The target was a DUF4926 domain-containing protein from an unclassified Chamaesiphon.

Target sequence: MKNPELFDVIELLIDLPAHSLCAGDRGAICEEYGNSQYEVEFTNSDGESIALVALSIDSFVIVWRSASKTWVPIAEKIQAILSALPEDNLSKVFEFARSVHNERISA

Starting minibinder sequence: MSRRKLRKIRRLLAQAVNSPEYDKITTFKELAEYIGVDEEDVRETYEIMKALMGGEDPPESEEEAIKDIAKRLRRR

All structures and outcomes described here were computed by a predictive model, and none was verified experimentally.

The first candidate carried L6Y, in binder helix 1, where the leucine lay against target F7. It was predicted to improve binding greatly and became the best design so far. The tyrosine kept the F7 contact, and binder R7 gained a salt bridge to target E39. An aromatic ring may have suited the phenylalanine better than the smaller leucine did.

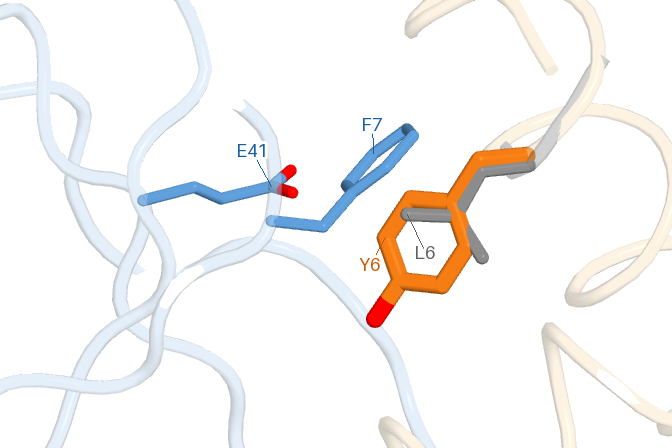
L6Y is shown with target F7 and E41, with the old side chain in gray, the new one in orange and target residues in blue. Dashes in these pictures mark polar contacts in a single prediction; the text counts only contacts that most of the models share.

L52I altered a leucine in binder helix 3 that rested on target V9, R26, G27 and A28. The candidate ranked level with the best design so far and was not kept. Isoleucine retained only V9 and R26, and binder E47 lost touch with target K69, suggesting that a hydrophobic side chain of this size sufficed without every contact.

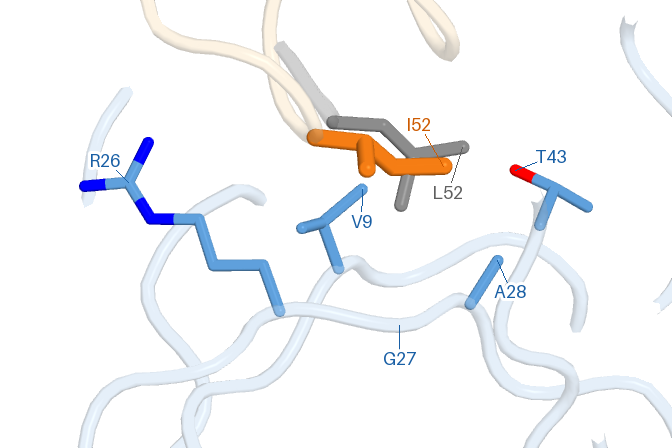
L52I is shown with target V9, R26, G27, A28 and T43.

In binder helix 1, R7L replaced the arginine paired with target E39 and E41. This was computed to be highly unfavorable, and no reliable binding arrangement emerged. Leucine probably suited this acidic patch poorly, being shorter and uncharged.

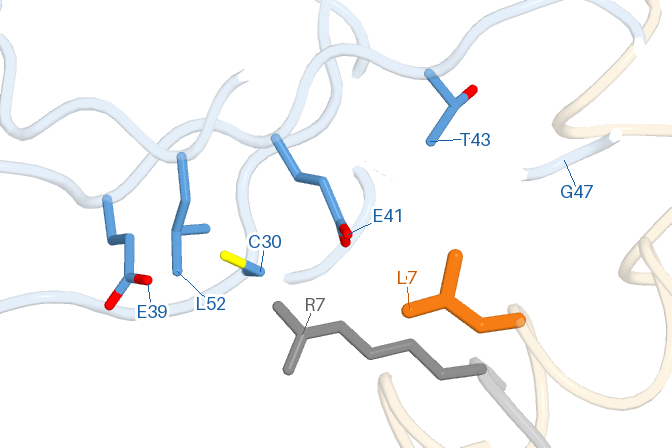
R7L is shown with target C30, E39, E41, T43, G47 and L52.

R7S/E44I/I48M removed the same arginine and changed two residues in binder helix 3: E44, which grazed target F7, S66 and K69, and I48, which sat against F7 and W64. The candidate ranked far worse and could not be placed confidently on the target. Losing R7 was a plausible cause, given the preceding result, although the mutations were not separated.

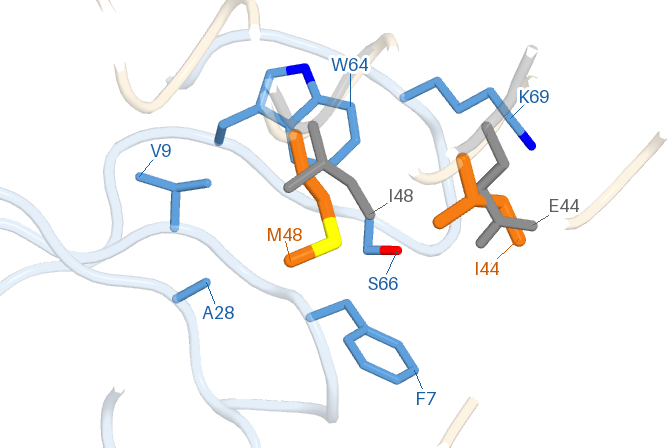
I48M and E44I are shown with target F7, V9, A28, W64, S66 and K69.

E47D shortened a glutamate in binder helix 3 that lay along target W64 and K69. The mutation was predicted to be harmless but brought no gain, and it was not adopted. Aspartate kept both contacts and formed a salt bridge with K69, while binder R75 let go of target D46. One ion pair may simply have offset the other.

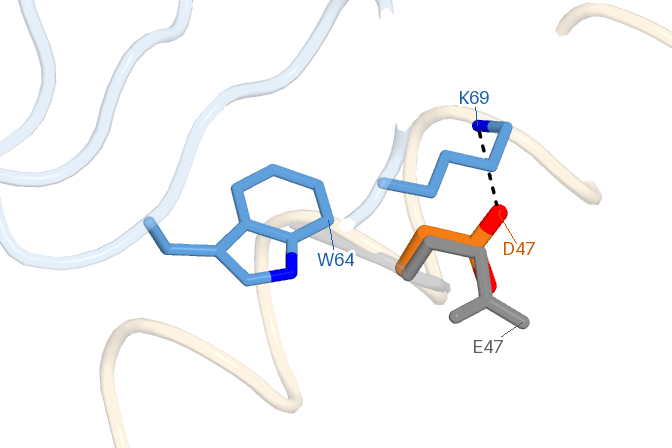
E47D is shown with target W64 and K69.

At the binder's N-terminus, M1V replaced a methionine touching target F7. It was predicted to impair binding. Valine still reached F7, but the salt bridge from binder R7 to target E39 disappeared. The longer, more flexible methionine may have covered the ring better.

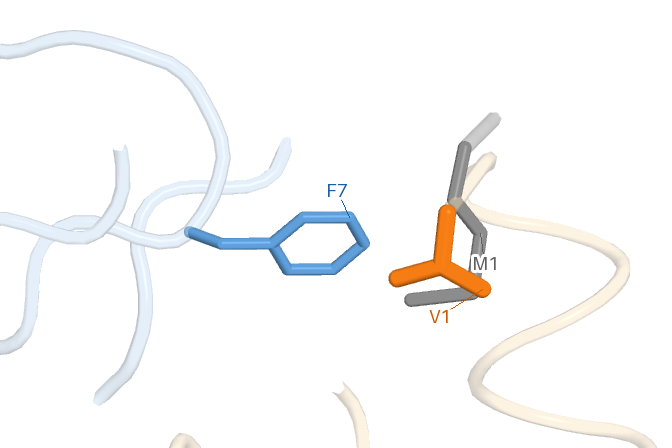
M1V is shown with target F7.

R10L exchanged another arginine of binder helix 1, also paired with target E41. This candidate ranked far worse than the best design so far. Leucine made no lasting contact, and salt bridges from binder R3, R7 and R75 to target E31, E39 and D46, respectively, were lost too. R10 therefore appeared to anchor the helix beside the target's acidic residues.

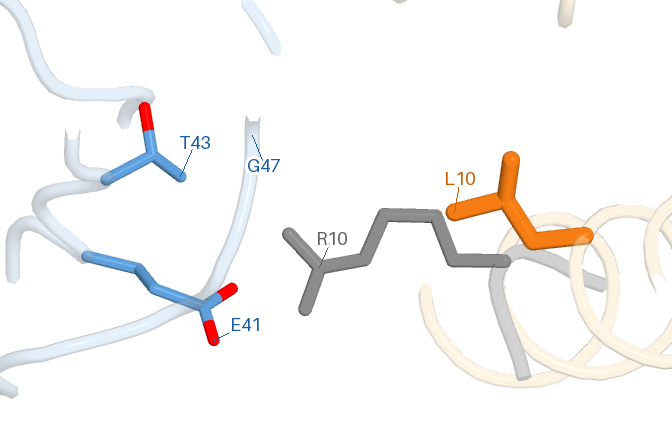
R10L is shown with target E41, T43 and G47.

E44N/I48Y/M53H changed three residues of binder helix 3. I48 had contacted target F7 and W64, whereas E44 only skimmed F7, S66 and K69, and M53 skimmed S45. The combination was computed to be unfavorable. N44 met target K69, Y48 added V9 and a hydrogen bond to the F7 backbone, and H53 hydrogen-bonded to target T43 and the target's N44 backbone. However, the binder shifted, and its M1 and Y6 left F7. The new polar contacts apparently did not repay that loss.

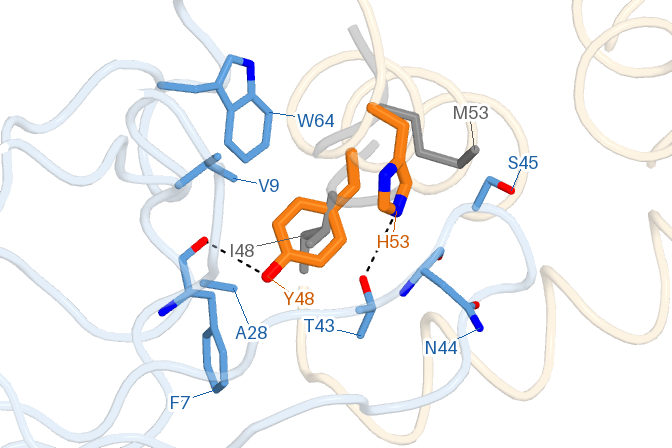
I48Y and M53H are shown with target F7, V9, A28, T43, N44, S45 and W64.

E47A/A51E/L52N also fell within binder helix 3. E47 had touched target W64 and K69, and L52 the patch around V9. A51 had nestled against V9, W64 and W71, with a backbone hydrogen bond to R26. The set was predicted to be very harmful, and the model found no dependable complex. Placing charged and polar groups on a largely hydrophobic surface was a likely cause, though no single mutation could be blamed.

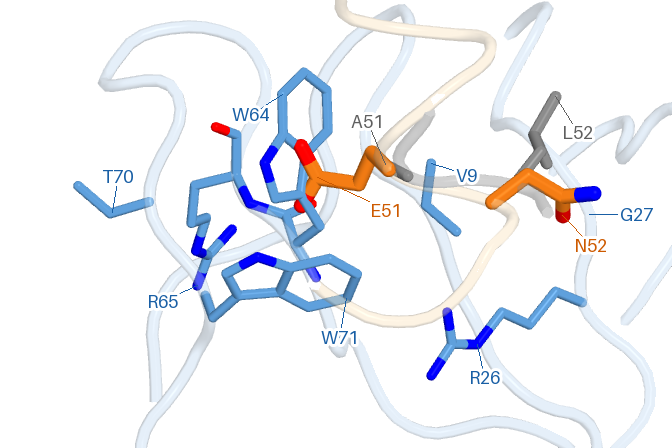
L52N and A51E, overlaid on the earlier design's pose, are shown with target V9, R26, G27, W64, R65, T70 and W71.

E47R reversed the charge of the binder residue beside target W64 and K69. It ranked worse. Arginine preserved both contacts but brought a positive charge close to K69. Repulsion was the likely explanation, consistent with the tolerance of aspartate here.

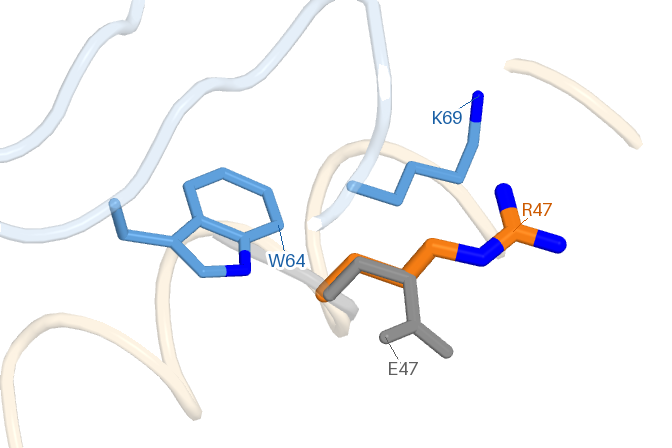
E47R is shown with target W64 and K69.

I48M/E56N/L73Y combined mutations at binder I48, which touched target F7 and W64; at loop residue E56, which had no persistent partner; and at L73 in helix 4, which brushed target S45, D46 and G47. Predicted binding was essentially unchanged, and the candidate was set aside. The binder shifted, with M48 trading F7 for V9, N56 hydrogen-bonding to target R26 and K77, and Y73 making no stable contact. Binder E44 gained a salt bridge to target K69, while R3, R7 and R10 each lost one. These changes seemed to cancel.

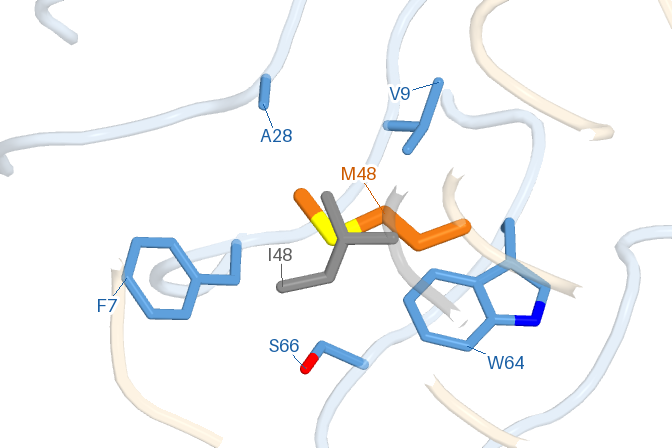
I48M is shown with target F7, V9, A28, W64 and S66.

L52S put a small polar residue in place of the binder leucine covering target V9, R26, G27 and A28. It was predicted to impair binding severely. Serine retained only V9, although binder R75 gained a contact with target S45. Since isoleucine had been tolerated, the position probably required hydrophobic bulk.

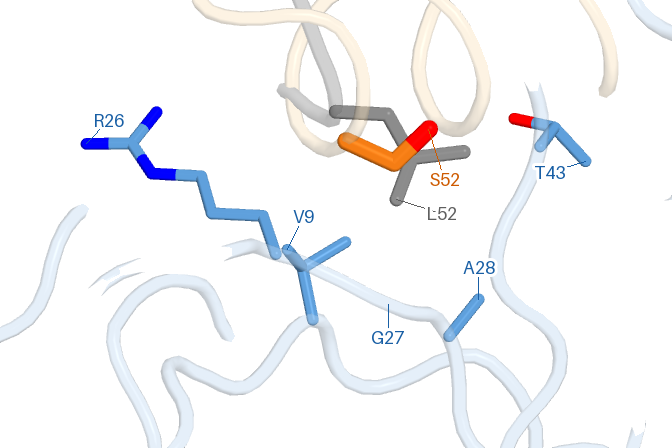
L52S is shown with target V9, R26, G27, A28 and T43.

E44Q neutralized the binder glutamate at the fringe of target F7, S66 and K69. The mutation was computed to be neutral and was not retained. Glutamine hydrogen-bonded to S66, while binder R75 lost its hold on target D46. The charge at this peripheral position appeared dispensable.

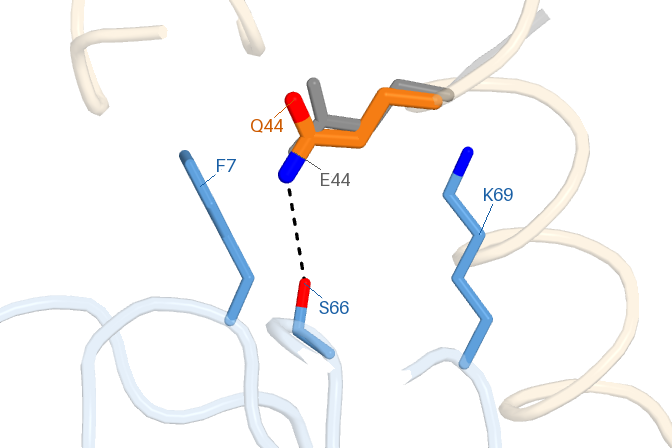
E44Q is shown with target F7, S66 and K69.

A51L/G54Y/R75K enlarged binder A51, seated against target V9, W64 and W71, and loop residue G54, which just reached R26. It also replaced the arginine paired with target D46. The candidate ranked far worse, with no trustworthy placement on the target. Crowding around the alanine's site was one possibility, but the other two mutations could have contributed.

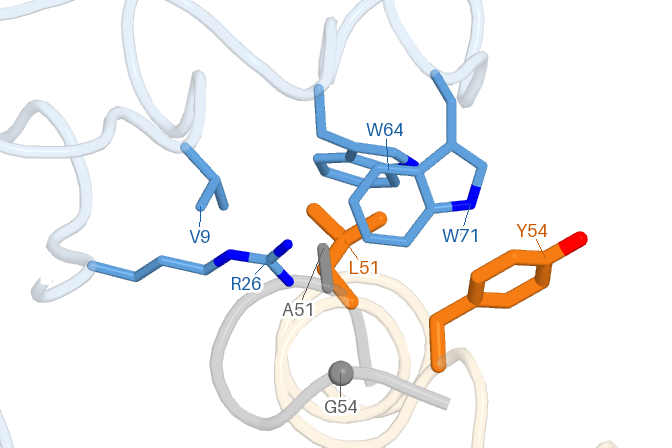
A51L and G54Y, overlaid on the earlier design's pose, are shown with target V9, R26, W64 and W71.

I48V/R74K/R76Q trimmed the binder isoleucine on target F7 and W64 and replaced two C-terminal arginines that lacked regular partners. Together these were predicted to be harmful. V48 kept both aromatic contacts, K74 grazed target D46, and Q76 remained free. The salt bridges from binder R7 to target E39 and from R75 to D46 were lost. Valine may have filled the site less fully, though its effect was not isolated.

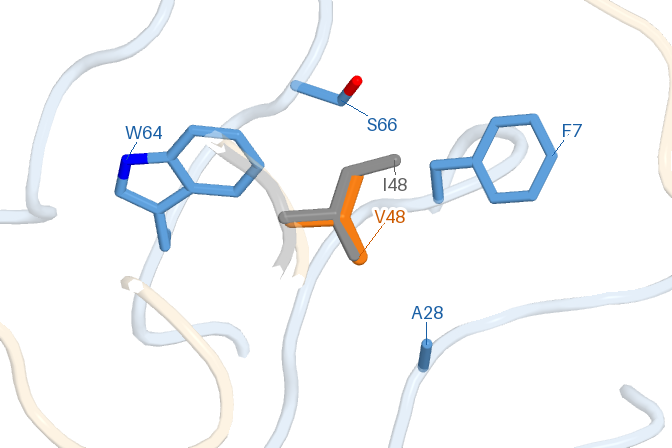
I48V is shown with target F7, A28, W64 and S66.

R3Y, in binder helix 1, replaced an arginine that touched target C30 and paired with E31. It was predicted to be helpful and was carried forward, joining L6Y in the best design so far. Tyrosine lay against C30 and E41 and hydrogen-bonded to E41, while binder R7 lost both its salt bridges. Closer packing may have outweighed those losses, which also suggested that R7's earlier importance involved more than these particular ion pairs.

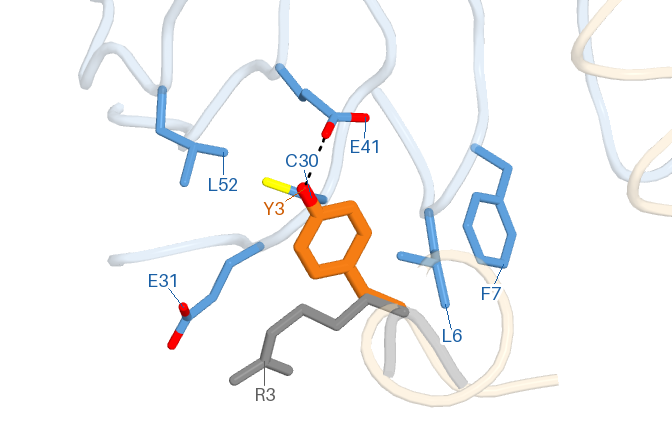
R3Y is shown with target L6, F7, C30, E31, E41 and L52.

Y3P/G55L/R72I replaced that binder tyrosine on target C30 and E41, along with G55 in a loop and R72 in helix 4, neither of which held a consistent contact. The candidate ranked better and became the best design so far. P3 fitted against target L6 and C30, while L55 and I72 only brushed target W71 and S45, respectively. Binder R7 returned to target E41 and E56 reached W71, although binder L52 lost A28. Proline, often tolerated at the start of a helix, may have left more room for R7, but the gain belonged to the three mutations jointly.

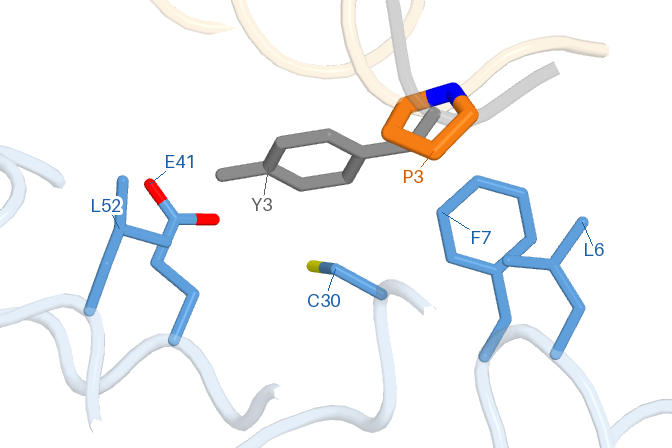
Y3P is shown with target L6, F7, C30, E41 and L52.

P3Y/K24E/A65F restored tyrosine in place of the binder proline on target L6 and C30, and changed loop residue K24 and helix 4 residue A65, both without stable target contacts. This was computed to be strongly unfavorable. Y3 touched target C30, E41 and L52 and hydrogen-bonded to E41, while binder R7 again lost its packing there. E24 and F65 made no lasting contact. Because tyrosine had helped earlier, the contacts did not readily explain so large a drop, and the other mutations may have disturbed the binder itself.

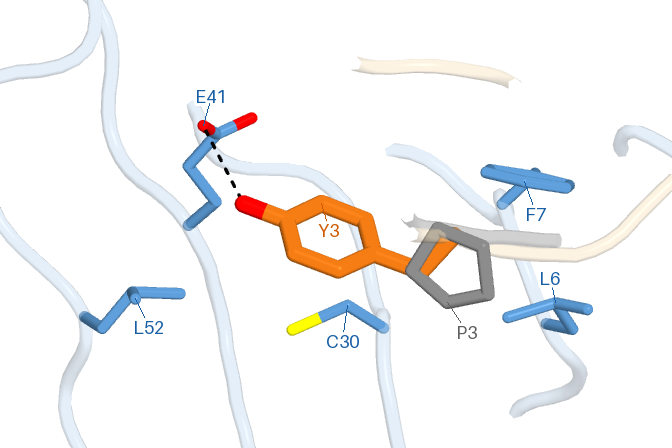
P3Y is shown with target L6, F7, C30, E41 and L52.

The best design overall thus carried R3P/L6Y/G55L/R72I. It ranked far better than the starting design, and its interface was predicted with confidence.

Final sequence: MSPRKYRKIRRLLAQAVNSPEYDKITTFKELAEYIGVDEEDVRETYEIMKALMGLEDPPESEEEAIKDIAKILRRR

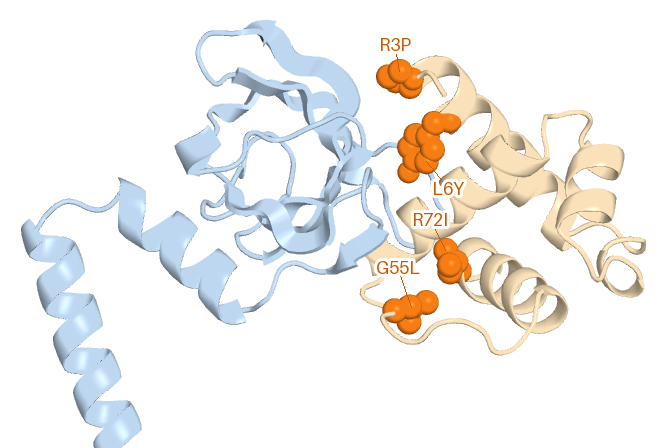
The whole final complex is shown with the target in pale blue, the binder in pale orange and the side chains that differ from the start as orange spheres.

Taken together, the predictions favored a binder that covered the target's hydrophobic surface while complementing the charges beside it. Around target F7, they favored tyrosine at binder position 6 and methionine at position 1. Near target E41, they favored arginines at positions 7 and 10, where leucine was very costly. Position 3, beside target C30, did better with tyrosine than with arginine, and proline served in the best combination.

In binder helix 3, the predictions favored leucine or isoleucine at position 52 against target V9 and R26, and an acidic residue at position 47 beside target K69. Isoleucine at position 48 and alanine at position 51 remained the safest choices against target W64 and its neighbors, although their replacements were tested only in combinations. The changes to avoid were a small polar residue at position 52, a positive charge facing K69, removal of either anchoring arginine and, less certainly, bulk or charge at position 51.